# Designing a minibinder for a bacterial DUF4276 family protein

Our target is a DUF4276 family protein from bacteria.

Target sequence: MTKKSFQELYTGFIFGEGKRDKNFLTALIDLEKFKYHTSKWTFNYSNSSGGSAETILEKCHKESSPYAYDLILCFIDLDKLKEDFPKTWGTKKIEFEKKYENIQIIWQIDNAEDEYKKVLGEIGGKHRLNQEAKKQVDKFINSDFWKRILTPIKNKEKNLDERKKG

Starting binder: EEEEDDDDEEERRRKERRIAALLEFLVKQIKEVLSYIKKNPNKKEKKEAIKYLVRIVSVFLYSIRKALNE

The two are predicted to dock like this:
Amino acid sequence: MTKKSFQELYTGFIFGEGKRDKNFLTALIDLEKFKYHTSKWTFNYSNSSGGSAETILEKCHKESSPYAYDLILCFIDLDKLKEDFPKTWGTKKIEFEKKYENIQIIWQIDNAEDEYKKVLGEIGGKHRLNQEAKKQVDKFINSDFWKRILTPIKNKEKNLDERKKG
Amino acid sequence: EEEEDDDDEEERRRKERRIAALLEFLVKQIKEVLSYIKKNPNKKEKKEAIKYLVRIVSVFLYSIRKALNE
Repeated sequence: MTKKSFQELYTGFIFGEGKRDKNFLTALIDLEKFKYHTSKWTFNYSNSSGGSAETILEKCHKESSPYAYDLILCFIDLDKLKEDFPKTWGTKKIEFEKKYENIQIIWQIDNAEDEYKKVLGEIGGKHRLNQEAKKQVDKFINSDFWKRILTPIKNKEKNLDERKKG
Repeated sequence: EEEEDDDDEEERRRKERRIAALLEFLVKQIKEVLSYIKKNPNKKEKKEAIKYLVRIVSVFLYSIRKALNE
């Protein structure tokens, strides 16, 4: 009988459209991640450096599939999908969600900057808003945007914890 | 504009701290799993612990490789 048991870490992959999105998301999750990283979760981060919704999803799948991640989150701007499929973006959204069932797609409404504005308000232009978002990451902890990130993490954690008991 | 220089350096320092933390946790995971394997006589439980170790090392190595290339 072993006196010490180790705690298995759950593994996550977080994928964004660009470096700016990746850097903000890592900062936001690292603020909460101190608790997750030391207790239950480890996360890897990457980005596509742009592209269509399909390109982003294809790259997320390609980079994540060699590894047994428990959770894969992929952040996509909804306005980009609307630009690519102006008349059918609603149908395309469902199609991508179905095609990539193993990826939890987090649609940004309608882009990352709009999500930032919901928390910070209207602050000058795009560059200033992005700069302030990085500086004020703490203000996002109680936002709807953060809840959309946390909900799949907590749901997966609950399911994985239940499997350990079974 | 120069507003991004401070953000870039803070970003680099955050990446370095993340890499160091990942390495520390990887070493900790390896030590804990090896200790468990050494003490556990159950062949099936040891095999499952080895499978976990292979999986978690692979995930951490992805992070290290990615950070070295950034």

Every structure and outcome here comes from prediction, and no binding has been measured.

## 1. E4R and E11F

We begin in the binder's first helix, with two glutamates that have no steady hold on the target. The predicted outcome of E4R and E11F is no real change in binding. Neither new side chain finds a lasting partner, so the starting sequence remains our working design.

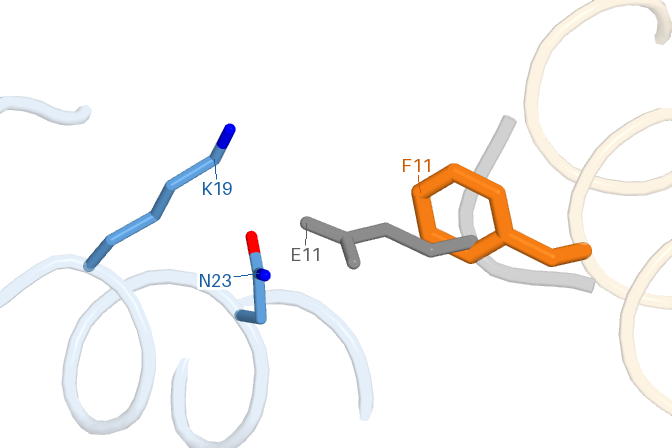
Binder replacement E11F near target K19 and N23, with the old side chain in gray, the new one in orange and target residues in blue. Here and below, any dashes link polar atoms that lie close in one sampled model; the description keeps to bonds found in a majority of the models.

## 2. E3D and F25L

Next we shorten E3, which makes no steady contact, and replace F25, which rests against target T38. Predicted binding under this pair is improved, and we carry both forward.

D3 stays free, while L25 now meets target L9. Elsewhere, binder E11 gains a salt bridge to target K134, and binder R18 reaches target Y45 and the backbone of F43. Perhaps the smaller leucine lets the helix settle differently, though we cannot separate the two replacements.

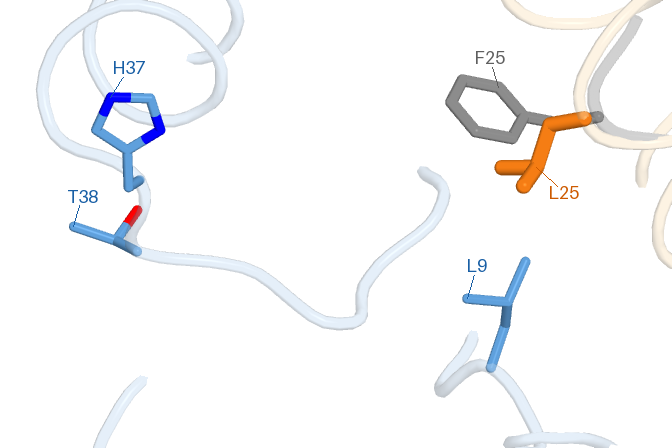
F25L beside target L9, H37 and T38.

## 3. D8E, R14K and E70M

Binder D8 has no steady partner, R14 grazes target A27, and E70 forms a salt bridge with target K22. In the prediction, these replacements leave the binder no more or less sticky. None of the new residues holds a contact, so that terminal salt bridge looks dispensable. We keep the working design.

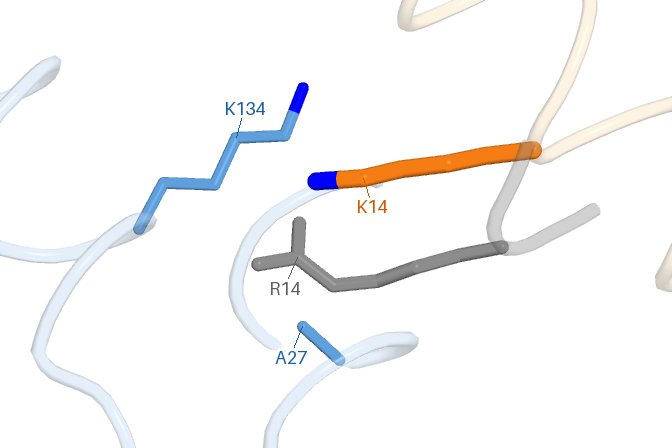
R14K near target A27 and K134.

## 4. E32D and E70P

Now we pair a proline at E70, the partner of target K22, with a shorter acid at E32, which lies against target F6. Here is the computed call: binding is flat. D32 still reaches F6, and losing the salt bridge again has no evident cost. Neither replacement is kept.

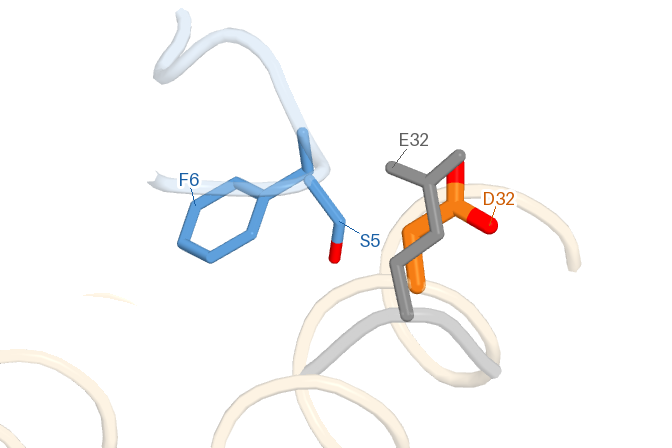
E32D beside target S5 and F6.

## 5. R14F and Y52F

Binder R14 only brushes target A27. Binder Y52 sits against target F6 and E8 and hydrogen bonds to the backbone of L9. Given phenylalanine at both positions, the binder is predicted to bind worse, so we drop the pair.

F14 gains packing against target T26 and A27, but the salt bridge from binder E11 to target K134 disappears. F52 keeps its ring contacts and, lacking a hydroxyl, loses the backbone bond. That bond may matter, although position 14 could share the blame.

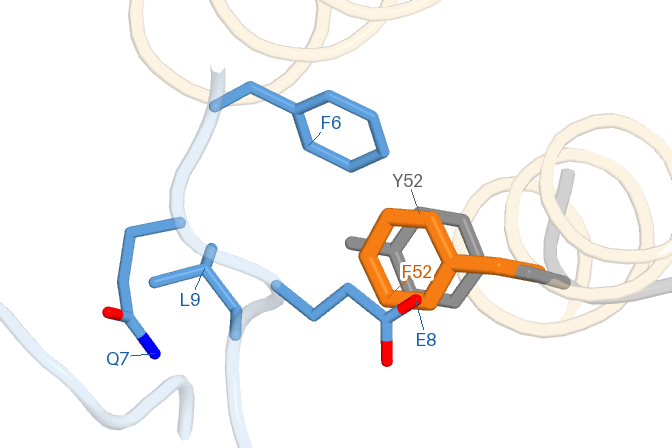
Y52F among target F6, Q7, E8 and L9.

## 6. D3R, D8M and K39L

Binder D3 and D8 have no steady contacts, and K39 skims target T2. The modelled outcome is no real change in binding.

R3 and M8 stay free, and L39 lightly touches target M1, T2 and K3. Binder Y36 and A49 gain contacts near the target's N-terminus, while E11, Q29 and E32 lose contacts. The trade seems to even out, and the working design stands.

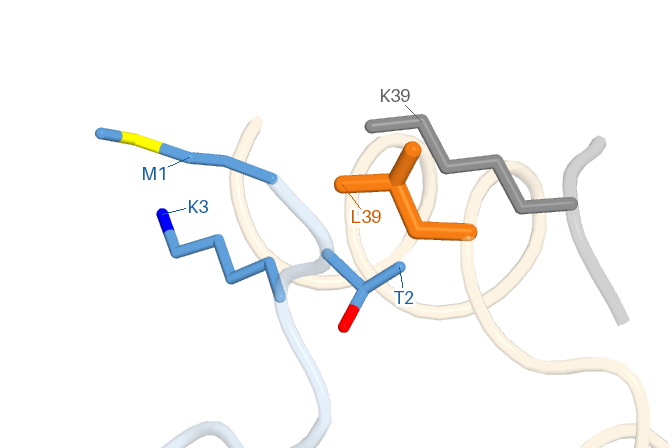
K39L near target M1, T2 and K3.

## 7. R55Y, S58A and E70N

In the second helix, R55 hydrogen bonds to target T11 and the backbone of A68, and S58 grazes target Y67. At the tail, E70 pairs with target K22. Predicted binding under these replacements is improved, and all three enter the working design.

Y55 keeps the arginine's hydrogen bonds, adds one to the backbone of target Y69, and packs against T11, Y67 and A68. A58 and N70 touch the target only lightly, and binder V59 loses contact with Y69. A ring with a polar tip plausibly suits this mixed surface, but it is not tested alone.

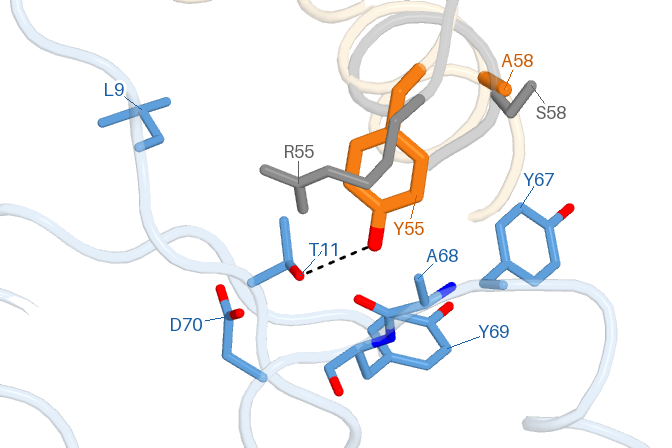
R55Y and S58A beside target T11, Y67, A68, Y69 and D70.

## 8. R18L, Y52K and S63N

Binder R18 forms a salt bridge with target D30, bonds to the backbone of F43 and leans on T26 and Y45. Y52 holds target F6, E8 and L9, while S63 hydrogen bonds to target N44. Together, the replacements render the binder far less sticky in the prediction, and we discard them.

No reliable bound arrangement emerges, so we have no new contacts to read. Leucine cannot make arginine's polar bonds, and lysine lacks tyrosine's ring, but any of the three could be responsible.

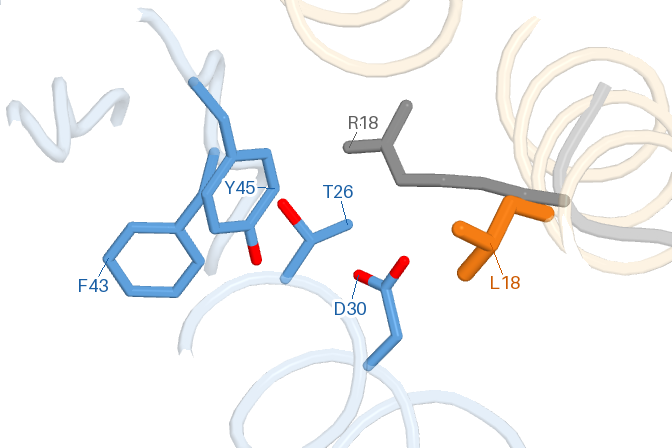
R18L near target T26, D30, F43 and Y45, with the variant overlaid on the earlier design's pose.

## 9. D7E, Y55K and Y62N

Binder D7 hydrogen bonds to target Q131, and Y55 lies across target T11, Y67 and A68. Y62 nestles against target F13, N44 and Y67 and bonds to E63. The computed call for this trio: binding is down. We stay with the working design.

E7 loses its partner. K55 gives up some of the tyrosine's contacts but gains a salt bridge to target D70. N62 retains only Y67, and binder V59 loses its backbone bond to target N44. The missing ring at 62 is a reasonable suspect, since asparagine covers much less surface.

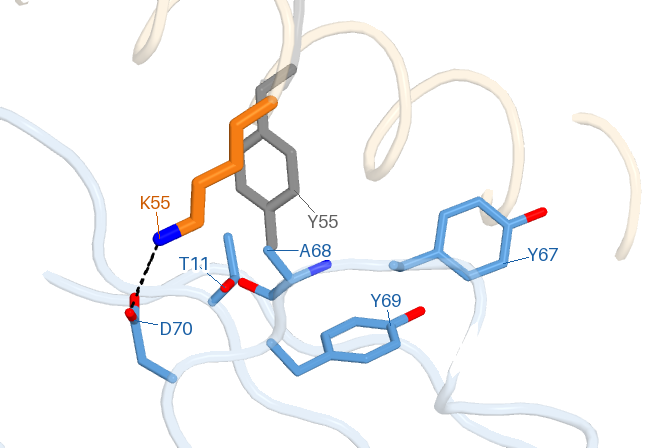
Y55K beside target T11, Y67, A68, Y69 and D70.

## 10. Y52E, A58Q and Y62F

Here we replace Y52, the partner of target F6, E8 and L9, along with Y62, which spans target F13, N44, E63 and Y67. Between them, A58 just brushes Y67. With these replacements, the binder is expected to bind far worse, and we reject them.

The binder now adopts a different pose. E52 has no steady contact, Q58 meets target F6, and F62 lies against F6, Q7 and E8. Changing both tyrosines may remove the anchors that set its position.

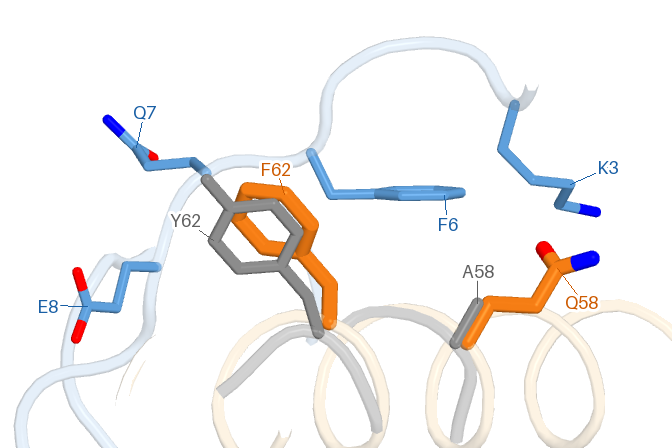
Y62F and A58Q near target K3, F6, Q7 and E8, with the old binder overlaid on the new pose.

## 11. L22I, Y36H and V59I

Binder L22 makes no steady target contact, and Y36 covers target T2, K4 and F6. V59 touches target T11 and bonds through its backbone to N44. The predicted outcome is a large loss of binding, so this set is dropped.

The model finds no convincing placement. Histidine may cover the target's N-terminus less well, or a branched isoleucine may disturb a helix; this step cannot tell us which.

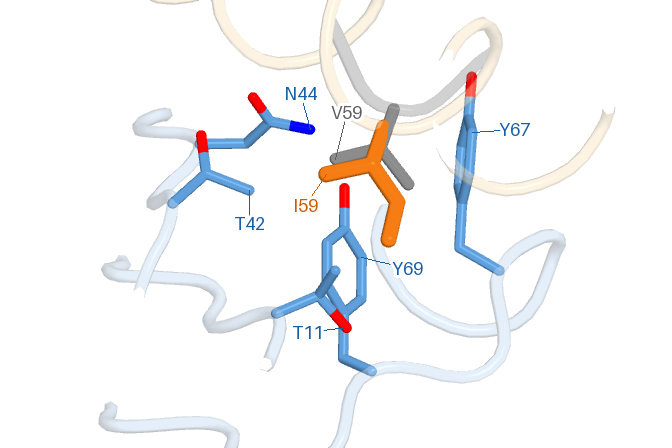
V59I near target T11, T42, N44, Y67 and Y69, with the variant superimposed on the earlier design's pose.

## 12. L25R, E45T and Y55F

In our working design, L25 grazes target K33, and E45 grazes target M1 and T2. Y55 hydrogen bonds to target T11 and the backbones of A68 and Y69. Predicted binding under these replacements is severely impaired, and none is kept.

Again we get no trustworthy pose. Phenylalanine has no polar tip to offer at 55, and arginine puts a charge where a hydrophobic residue sat. Either might contribute, as might the threonine.

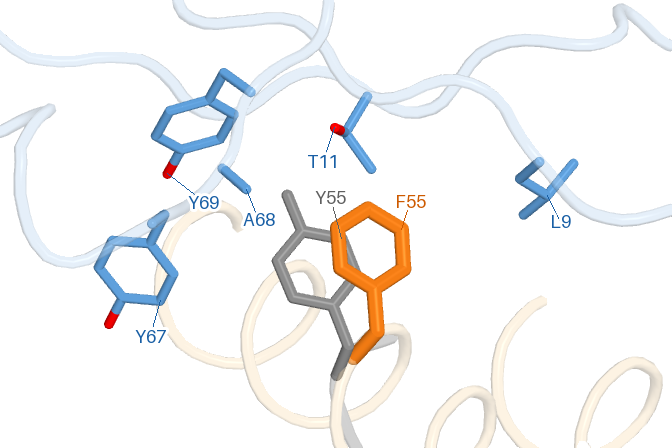
Y55F near target T11, Y67, A68 and Y69, with the variant overlaid on the earlier design's pose.

## 13. Y55K, V59I and S63G

These positions follow one face of the second helix. Y55 engages target T11 and the stretch from Y67 to Y69, V59 meets T11 and N44, and S63 hydrogen bonds to N44. The replacements render the binder stickier in the prediction, and this becomes our working design.

K55 lies against target T11 and A68, bonds to the A68 backbone and forms a salt bridge with D70. I59 keeps valine's contacts and extends to Y67 and Y69. G63 only skims N44, while binder A58 settles against Y67. Plausibly, isoleucine fills space the tyrosine leaves while lysine supplies a matching charge.

Notice that Y55K and V59I each appeared in an earlier losing set. A group's result is no verdict on each member.

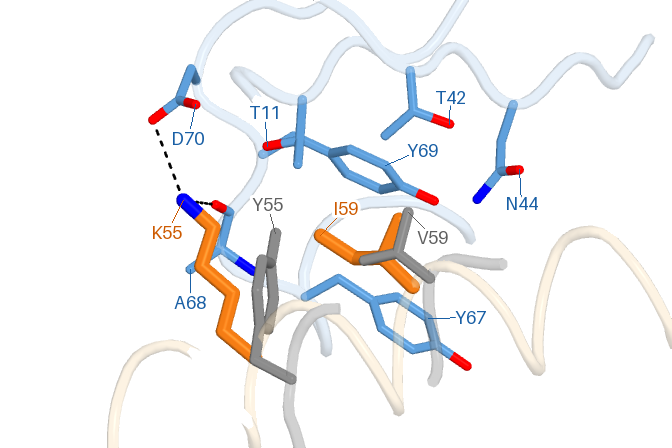
Y55K and V59I among target T11, T42, N44, Y67, A68, Y69 and D70.

## 14. E2D and K47L

Neither E2 nor K47 of the binder has a steady target partner. Here is the computed call: binding is flat. The new residues also stay free, and although binder E32 slips off target F6, there is no evident penalty. The working design is unchanged.

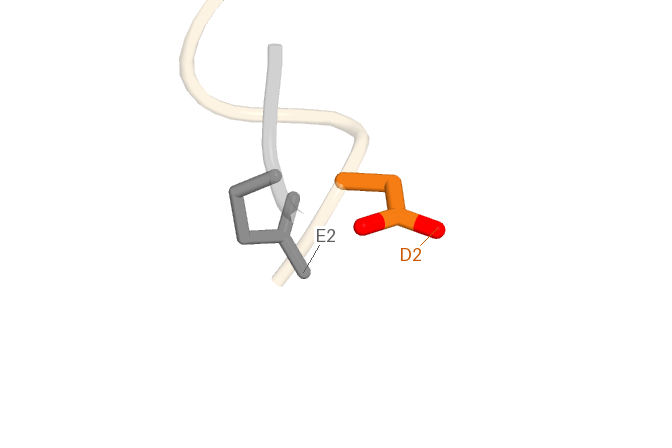
E2D, with no target residue close enough to draw.

## 15. R14G, E32Y and Y62L

Binder R14 brushes target N23 and K134, and E32 rests on target F6. Y62 contacts target F13, N44, E63 and Y67. Given these replacements, the binder is predicted to bind worse, so we leave them behind.

G14 touches nothing steadily, and Y32 still meets F6. Binder Q29 and Y36 lose their contacts with target Q7 and T2, respectively. L62 keeps only Y67, much as asparagine did. This site may need both tyrosine's ring and its hydroxyl.

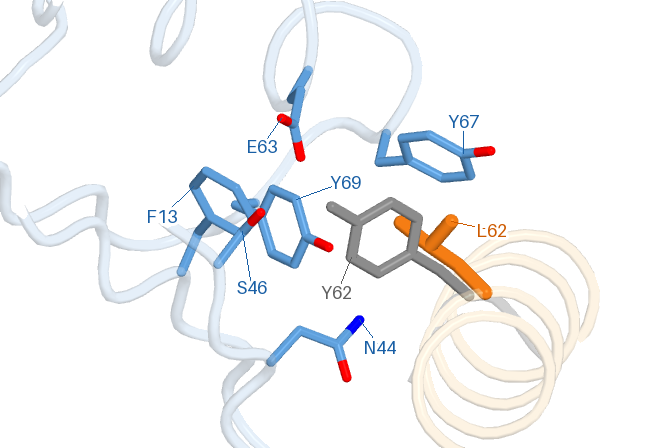
Y62L beside target F13, N44, S46, E63, Y67 and Y69.

## 16. E32N, E45K and I56F

Binder E32 lies against target F6, E45 skims target M1 and T2, and I56 sits in light contact with target L9, T11 and T42. The modelled outcome is a large loss of binding, and we keep the working design.

N32 hardly reaches F6, and K45 has no steady partner. F56 presses against target L9, but binder F60 loses L9 and binder Y36 loses T2. The larger ring may act as a wedge, gaining its own contact at its neighbours' expense.

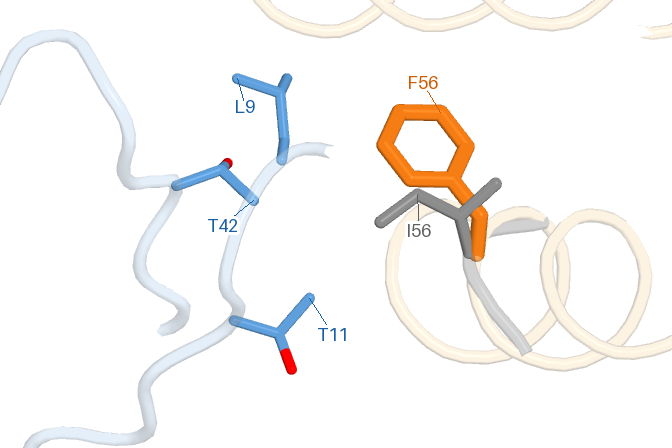
I56F against target L9, T11 and T42.

## 17. R14E, R18K and E32D

Binder R14 grazes target N23 and K134, R18 holds target D30, F43 and Y45, and E32 touches target F6. Predicted binding under this trio is preserved, and the working design stays as it is.

E14 is free, D32 retains F6, and K18 only brushes target T26, D30 and Y45. The contacts do not explain why losing arginine's bonds costs so little. Perhaps a positive charge near D30 is enough.

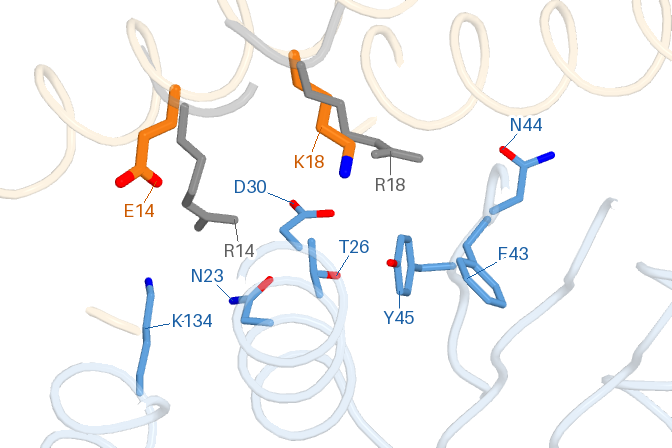
R18K and R14E near target N23, T26, D30, F43, Y45 and K134.

## 18. R18H, I56H and A58L

Binder R18 pairs with target D30 and contacts F43 and Y45. I56 lightly meets target L9, T11 and T42, and A58 rests against target Y67. These replacements render the binder far less sticky in the prediction, and we do not keep them.

H18 has no steady contact, while L58 still meets Y67. H56 packs against L9 and T11 and bonds to the L9 backbone. Yet binder F60 again loses L9, and Y36 loses T2. That repetition suggests a ring at 56 crowds the interface, though the lost charge at 18 may also matter.

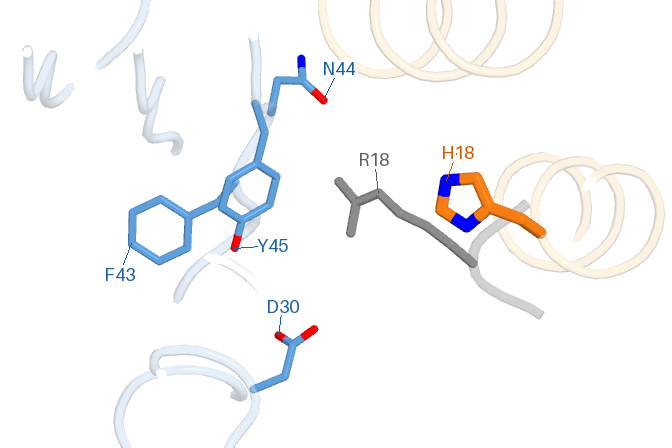
R18H near target D30, F43, N44 and Y45.

## What this target wants

Our best design comes from step 13 and is predicted to bind far better than the start, with a confidently modelled interface. It carries E3D, F25L, R55K, S58A, V59I, S63G and E70N.

Final binder: EEDEDDDDEEERRRKERRIAALLELLVKQIKEVLSYIKKNPNKKEKKEAIKYLVKIVAIFLYGIRKALNN

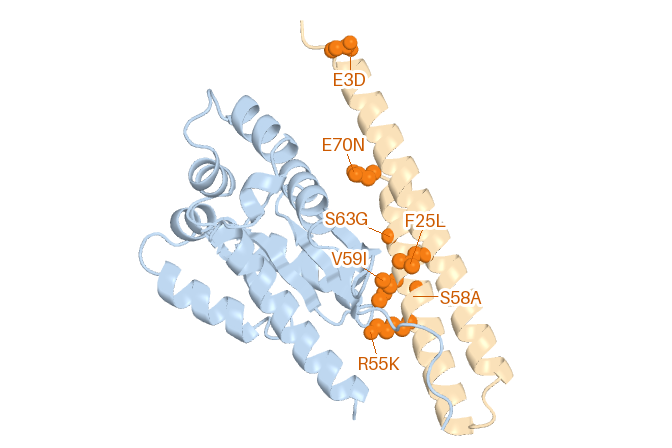
The final complex, with the target in pale blue, the binder in pale orange and side chains that differ from the start as orange spheres.

Because replacements always came in groups, our advice for each position is an inference. The predictions favor tyrosines at binder positions 52 and 62, each combining ring packing with a hydrogen bond: one around target F6 and L9, the other around F13, E63 and Y67. Every set that replaces either fares worse.

They also favor hydrophobic coverage, with binder V33 and Y36 on target F6, F60 on L9 and T42, and I59 on T11, Y67 and Y69. Position 55 suits a long side chain with a polar tip, such as lysine facing target D70. Position 18 suits arginine or lysine near target D30. Small residues serve well at 58 and 63.

The predictions argue against rings at 56 and against losing the positive charge at 18. The binder's extreme ends tolerate much more change, so the favored approach is to preserve the tyrosines and refine the fit between them.